# Side-chain swaps in a minibinder against a bacterial DUF5615 protein

The target is a bacterial DUF5615 domain-containing protein.

Target sequence: MRVLLDECVTRHLKREFIGQEVHTVEEAGLKGLQNGRLLQAASGKYDVLVTVDQNVRYQQNFNATTIAVIILKARRSTYPLLKPLMPKVLALIARMKPGEVVVVD

Starting minibinder: DEFERSERYYRRMEGLPYEEAMEYLRQAGELSEQQKRRLIARYRRARFARLTREELRRLLERLKRSRYGSQNAIDDLRMDIKDRQ

Predicted complex (target, then binder):
């Protein structure tokens, strides 16, 4: 799967996406974009957006894009706190459907 | 619009030392907390990318004693230092 890491997700999480093509928003040329703008720009180029921004859920419903969204829920958006969520994320990526939004905590 | 406002703040921040950028953003009453988090993440990534391992270590030690040395900043610096081989 082609995975996009949202701007607030630490780039150090990239190493945890085994078997996936992963880009940061910087690598994708999408710096500063968020919510609906990010979803529209990433759709068709990426299969999954990984974010910590809860508001993306509402924007996905409104924009009806094909990109799937994983929202990571942790006390802080740092590598030590996000890494433990990765087994759930990888299992989820293996079975997510287009446009699906799932929260992992 | 919201995107243009965010870009104006970022352009001012990118030329500031870390503590001044954080203080500038702290005073930005028109920005939501999520907008501030996004700008902080962008600023840190750009600034840390330009630093050597030793410069990152000096910044880490400085931030450990600073009121602007949040746990997020410290965690990010430690990871960047580890990756600089």
């Amino acid at each position: 799967m082609r995975v996009l890491l949202d701007e607030c997700v630490t780039r150090h999480l990239k190493r945890e996406f085994i078997g996936q093509e992963v880009h940061t928003v910087e690598e994708a040329g999408l710096k500063g974009l968020q919510n609906g703008r990010l979803l529209q720009a990433a759709s068709g180029k990426y299969d999954v957006l990984v974010t910590v921004d809860q508001n993306v859920r509402y924007q996905q419903n409104f924009n009806a894009t094909t990109i799937a969204v994983i929202i990571l829920k942790a006390r802080r958006s740092t590598y030590p706190l996000l890494k433990p969520l990765m087994p759930k994320v990888l299992a989820l990526i293996a079975r997510m459907k287009p446009g699906e939004v799932v929260v992992v905590d | 619009d919201e995107f243009e406002r965010s870009e104006r703040y970022y352009r001012r921040m990118e030329g500031l030392p870390y503590e001044e950028a954080m203080e500038y953003l702290r005073q930005a009453g028109e920005l939501s907390e999520q907008q501030k988090r996004r700008l902080i993440a962008r600023y840190r990534r750009a600034r840390f990318a330009r630093l050597t391992r030793e410069e990152l270590r000096r910044l880490l030690e400085r931030l450990k004693r600073s009121r602007y040395g949040s746990q997020n900043a410290i965690d990010d610096l430690r990871m960047d230092i580890k990756d600089r081989q």

All structures and binding outcomes described here were computed, not measured.

## 1. D80K

Set against its parent (the best design so far, here the starting one), D80K was predicted to bind far more weakly. Binder Asp80, in helix 5, had formed a salt bridge with target Arg11 and a hydrogen bond with target His12. Lysine reversed the charge beside that arginine, and repulsion may explain why the variant could not be placed reliably on the target.

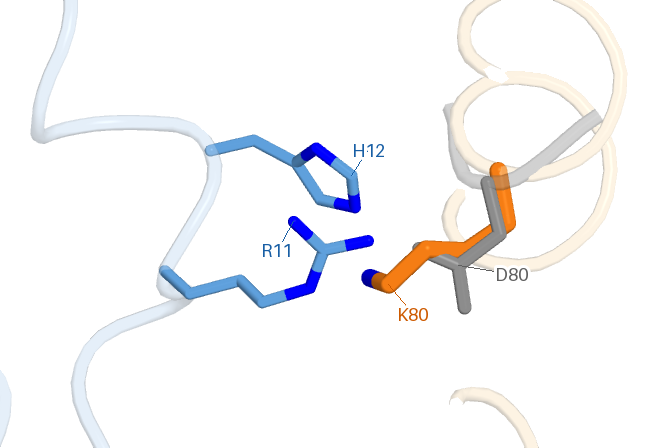
D80K overlaid on the parent's pose, with the old side chain in gray, the new one in orange and target Arg11 and His12 in blue. Each close-up shows one of several predicted models, with close polar atoms joined by dashes; a bond that most other predictions lack is treated as absent in the text.

## 2. E2M, Q71S and D80L

With E2M, Q71S and D80L, predicted binding deteriorated sharply, and no dependable pose emerged. Binder Glu2 had only grazed target Gln34, while binder Gln71 had rested against target Arg76. Leucine at 80 could supply neither the aspartate's salt bridge nor its hydrogen bond. That made it a likely culprit, though the swaps were not separated.

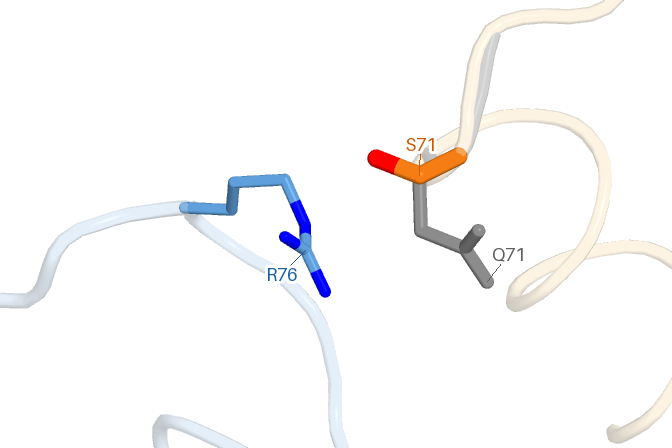
Q71S overlaid on the parent's pose, beside target Arg76.

## 3. F3Y

The F3Y variant's predicted binding was on par with the parent's. Binder Phe3, in helix 1, had lain against target Gly32, Leu33 and Arg37, and tyrosine kept the leucine and arginine contacts. Elsewhere, binder Asp75 lost its salt bridge to target Arg76. The site apparently accepted either ring, but the parent was kept.

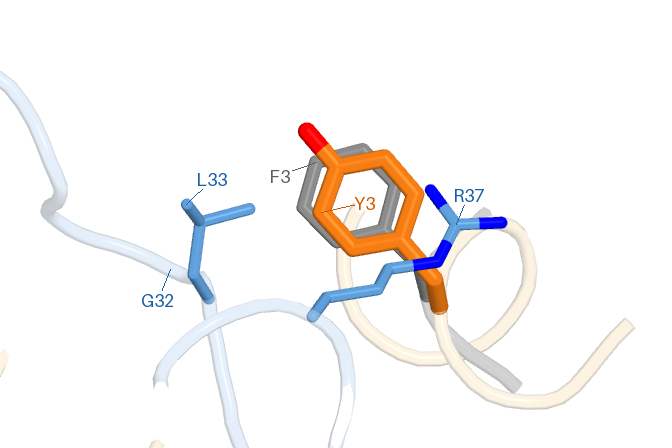
F3Y with target Gly32, Leu33 and Arg37.

## 4. E2W, F3L and R42I

Together, E2W, F3L and R42I were predicted to bind far more weakly than the parent. The swaps put a bulky ring at the binder's marginal position 2, took the ring from position 3, and removed Arg42 from its place against target Glu7. Isoleucine would have relieved the like-charge pairing of Arg42 with target Lys31, but the pose became too uncertain to show any benefit or to single out a cause.

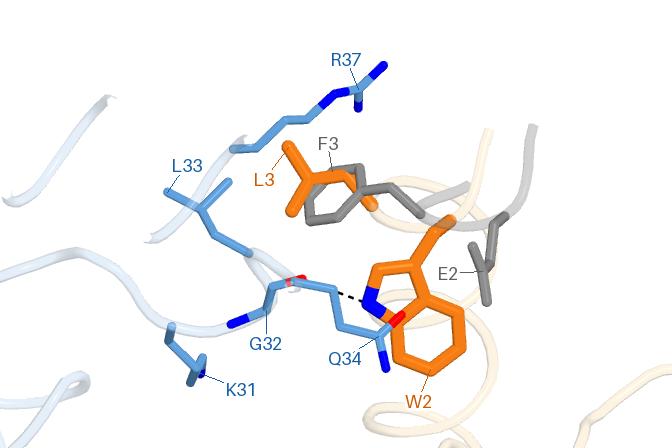
F3L and E2W near target Gly32, Leu33, Gln34 and Arg37.

## 5. M79Q

For M79Q, modelled binding fell steeply. Binder Met79, in helix 5, had nestled against the rings of target His12 and Tyr79. Glutamine is similar in length but ends in a polar amide, and with it no convincing complex was found. I would infer that this patch needed a nonpolar side chain as well as one that could reach it.

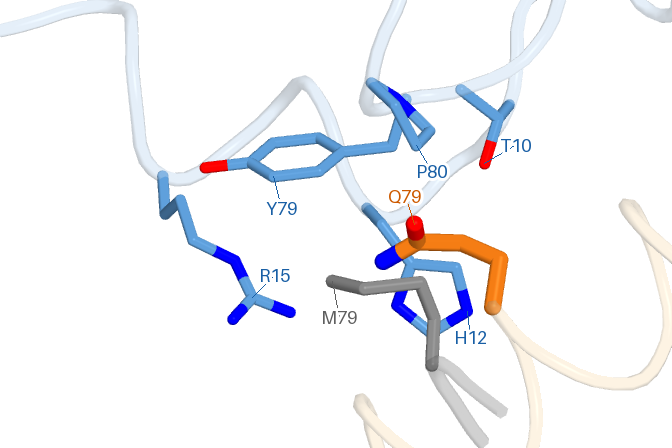
M79Q overlaid on the parent's pose, with target His12 and Tyr79 among the surrounding residues.

## 6. E2F, R45M and D75S

The variant carrying E2F, R45M and D75S had far weaker predicted binding than the parent, and no settled pose. Binder Arg45, in helix 3, had hydrogen-bonded to the backbone of target Glu7 and Val9 and formed a salt bridge with target Glu26. Binder Asp75 had paired with target Arg76 and hydrogen-bonded to target Thr78. Methionine and serine could not reproduce that network, although the phenylalanine at 2 may also have contributed.

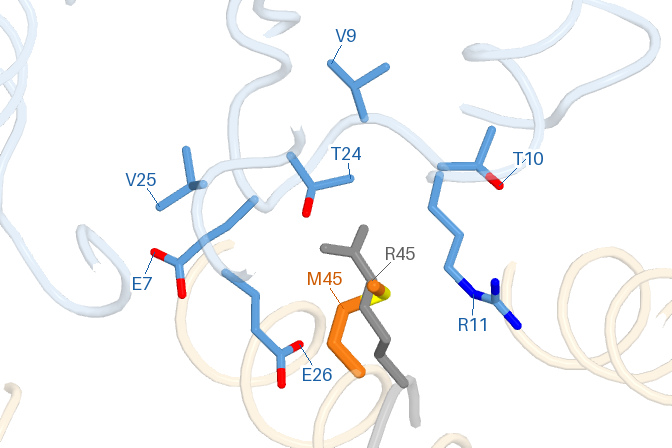
R45M with target Glu7, Val9, Glu26 and their neighbours.

## 7. R45Y

R45Y and the parent were predicted to bind about equally well. Tyrosine gave up the arginine's backbone hydrogen bonds and salt bridge, but lay against target Arg11, Thr24 and Glu26 and hydrogen-bonded to Thr24. Those new contacts may have offset the losses, which also included the bridge from binder Asp75 to target Arg76. The swap was not carried forward.

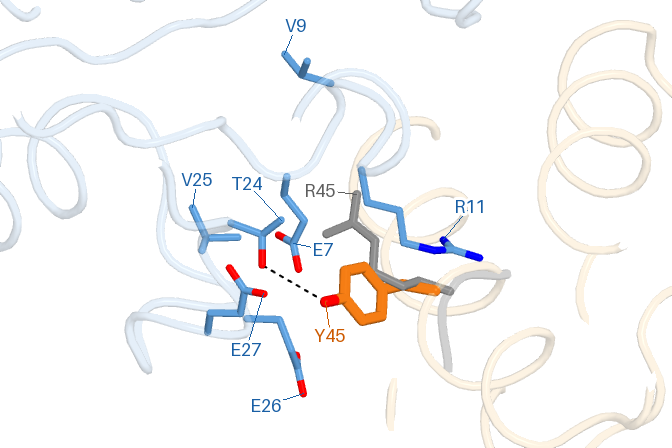
R45Y with target Glu7, Val9, Arg11, Thr24 and Glu26.

## 8. R38M, Q71L and R84T

With R38M, Q71L and R84T, computed binding dropped a long way, and the binder's position became uncertain. Binder Arg38, in helix 3, had formed salt bridges with target Asp6 and Asp53, touched target Cys8 and hydrogen-bonded to target Gln34. Leaving those aspartates without a positive partner seemed the likeliest cause. However, Q71L also altered the contact with target Arg76, and R84T removed a like charge near target Arg11, so no individual effect could be established.

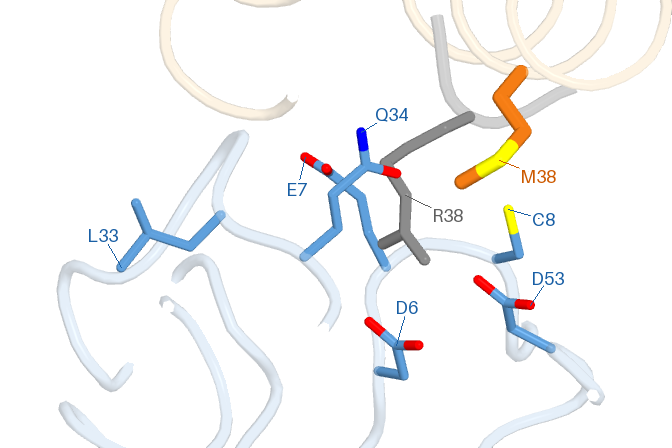
R38M overlaid on the parent's pose, with target Asp6, Cys8, Gln34 and Asp53.

## 9. R47F, M79D and D80L

Predicted binding for R47F, M79D and D80L was far below the parent's, with no reliable pose. Binder Arg47 had made no lasting target contact. The other swaps inverted the chemistry of neighbouring sites in helix 5, placing an acid against target His12 and Tyr79 and a hydrocarbon beside target Arg11. Either mismatch could plausibly have been enough.

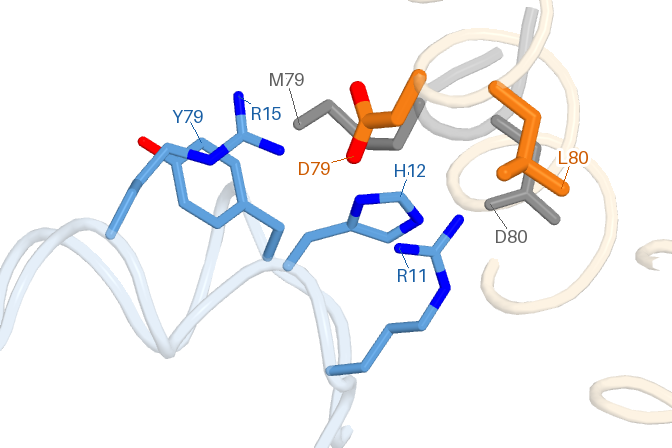
M79D and D80L overlaid on the parent's pose, with target Arg11, His12, Arg15 and Tyr79.

## 10. Q34K

Q34K was predicted to bind more weakly than the parent. Binder Gln34, in helix 3, had leaned against target Asp53, and lysine turned that contact into a salt bridge, so the contacts alone did not explain the decline. Perhaps a long, flexible cation added little at an aspartate already paired with binder Arg38.

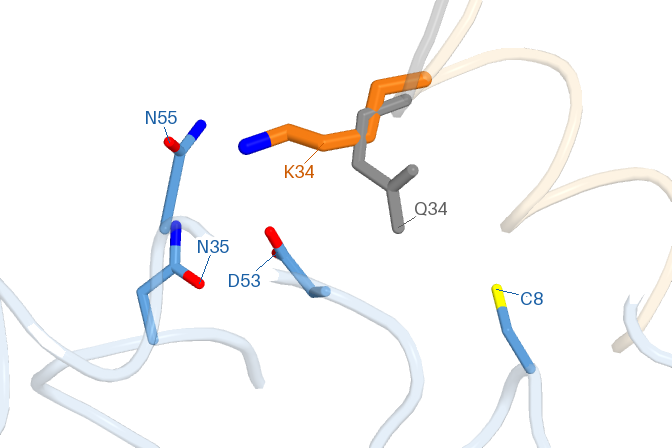
Q34K with target Cys8, Asn35, Asp53 and Asn55.

## 11. F3Y, R37Q and D76E

With F3Y, R37Q and D76E, predicted binding improved, and this design became the parent. Binder Asp76 had only skimmed target Thr10 and His12, whereas the longer glutamate hydrogen-bonded to Thr10. Binder Tyr3 lay against target Arg37, and binder Gln37 gave up the arginine's faint contact with target Cys8.

Along helix 3, Arg38, Arg42 and Arg45 gained close contacts with target Asp53, Gly32 and Glu7, respectively, and Arg42 no longer sat near target Lys31. F3Y alone had made little difference, which pointed toward the other swaps or the combination without isolating a cause.

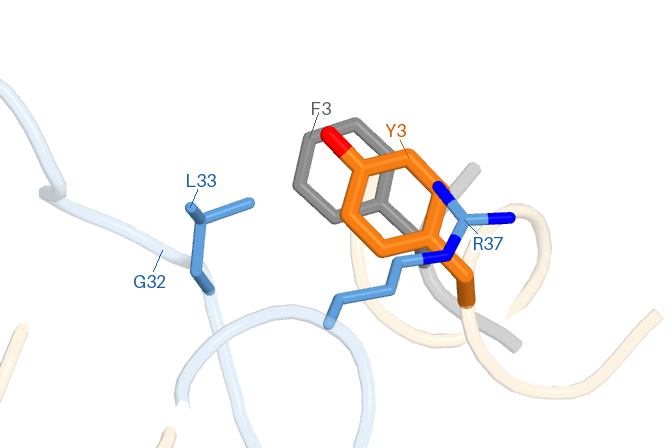
F3Y with target Gly32, Leu33 and Arg37.

## 12. Q34S

The Q34S variant's predicted binding was stronger than the new parent's, and the swap was carried forward. In that parent, binder Gln34 had only brushed target Asp53 and Asn55. Serine hydrogen-bonded to Asp53, and binder Glu2 gained a hydrogen bond to target Asn35. Taken with the lysine result, this suggested that a short, neutral donor fitted here better than a long side chain, even one of complementary charge.

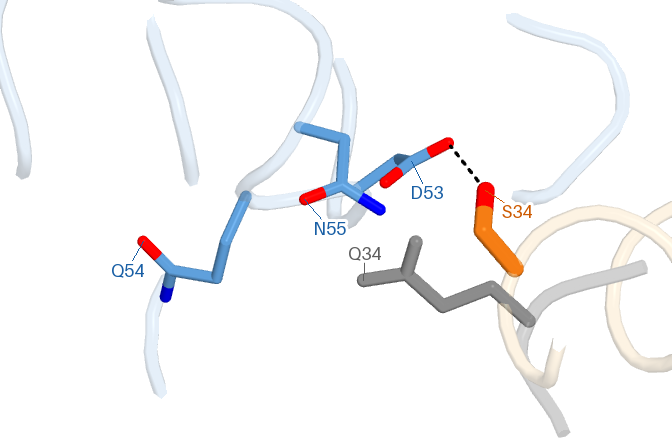
Q34S with target Asp53, Gln54 and Asn55.

## 13. S6D

S6D was predicted to bind far more weakly than the parent, and it gave no trustworthy pose. Binder Ser6, in helix 1, had made only glancing contact with target Gln34, too little to account for so large an effect. A carboxylate may have been costly to shield from water there, or may have disturbed the helix.

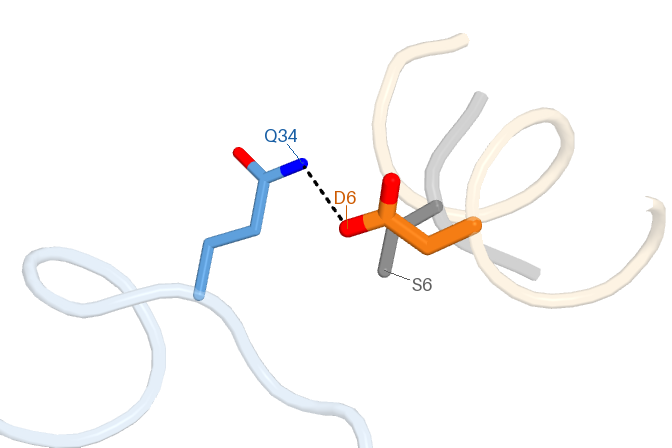
S6D beside target Gln34.

## 14. M79D

For M79D, modelled binding deteriorated greatly, and the complex was no longer well defined. Aspartate replaced the binder methionine's contact with target His12 and Tyr79 with a short, charged group. As with glutamine, the loss of nonpolar surface against those rings was the simplest reading.

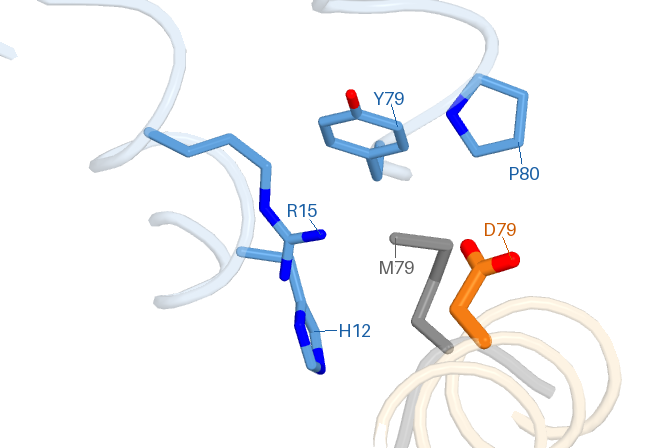
M79D overlaid on the parent's pose, with target His12, Arg15, Tyr79 and Pro80.

## 15. R45Y

On this parent, R45Y had far weaker predicted binding. Tyrosine again lost the hydrogen bonds to the backbone of target Glu7 and Val9 and the salt bridge to target Glu26. It touched target Arg11 and Glu26, but this time made no bond to target Thr24. Binder Arg42 traded its contact with target Gly32 for a salt bridge to Glu7, and binder Tyr3 picked up Gly32.

The missing Thr24 bond may explain why a swap tolerated in design 7 was costly here. Arg45 also had more to lose, since it now lay against Glu7.

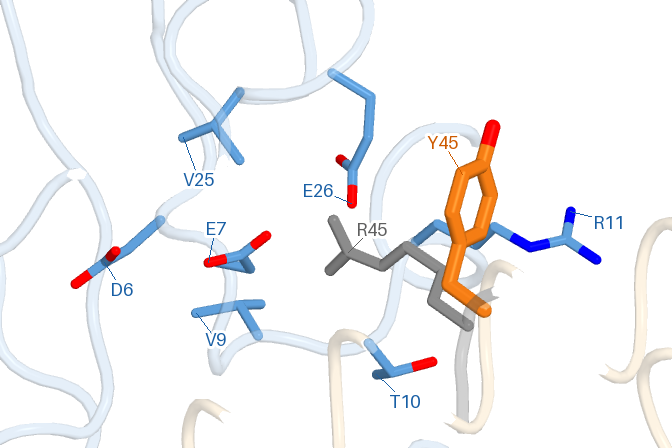
R45Y with target Glu7, Val9, Arg11 and Glu26.

## 16. D80A

D80A was predicted to bind far more weakly than the parent, with no credible pose. Alanine removed the binder's carboxylate from target Arg11 and His12 without adding bulk or positive charge. Losing the aspartate's interactions therefore seemed sufficient, which also fitted the results with lysine and leucine.

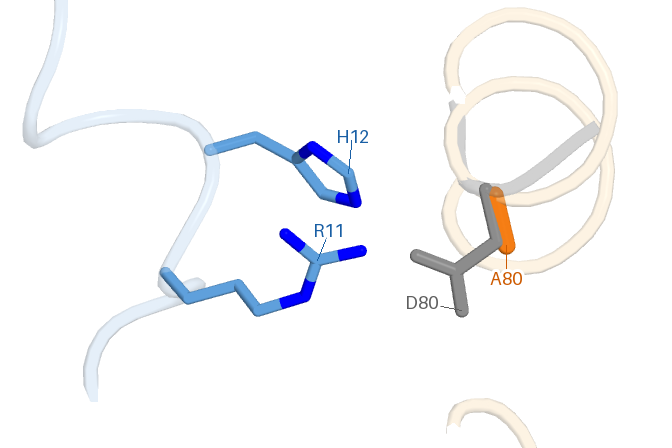
D80A overlaid on the parent's pose, with target Arg11 and His12.

## What the predictions favor

The best design was design 12, carrying F3Y, Q34S, R37Q and D76E. It was predicted to bind far better than the starting minibinder, with a confidently modelled interface.

Final sequence: DEYERSERYYRRMEGLPYEEAMEYLRQAGELSESQKQRLIARYRRARFARLTREELRRLLERLKRSRYGSQNAIDELRMDIKDRQ

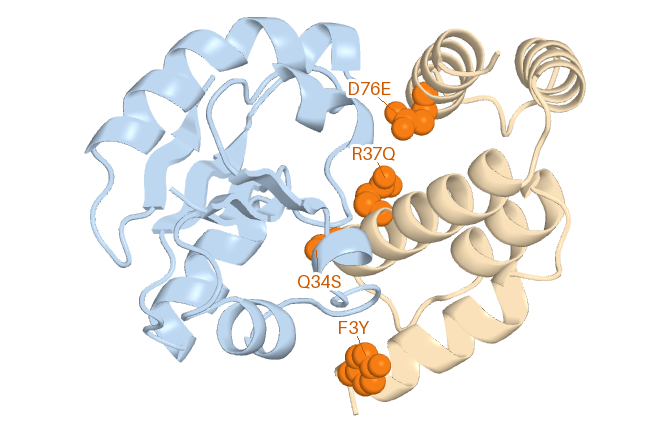
The final complex, with the target in pale blue, the binder in pale orange and the side chains that differ from the start as orange spheres.

On binder helix 5, the predictions favor an acid at 80 for target Arg11 and His12, and nonpolar methionine at 79 against target His12 and Tyr79. Single swaps supported both. Glu76 reached target Thr10, though its benefit was never isolated. Binder Asp75 and Asp83 paired with target Arg76 and Arg15, but the Asp75 bridge could lapse with little predicted cost.

Helix 3 met the target's acidic residues with arginines: Arg38 for Asp6 and Asp53, and Arg45 for Glu26 and the nearby backbone. The case for Arg38 rested mainly on its contacts, since it was never swapped alone. Beside target Asp53, the predictions favor a small hydrogen-bond donor at binder position 34. In helix 1, either phenylalanine or tyrosine at 3 served against target Leu33 and Arg37.

The choices to avoid, by these predictions, are polar or charged residues at binder position 79, loss of the acid at 80, lysine at 34, aspartate at 6, and tyrosine at 45 once the other improvements are in place.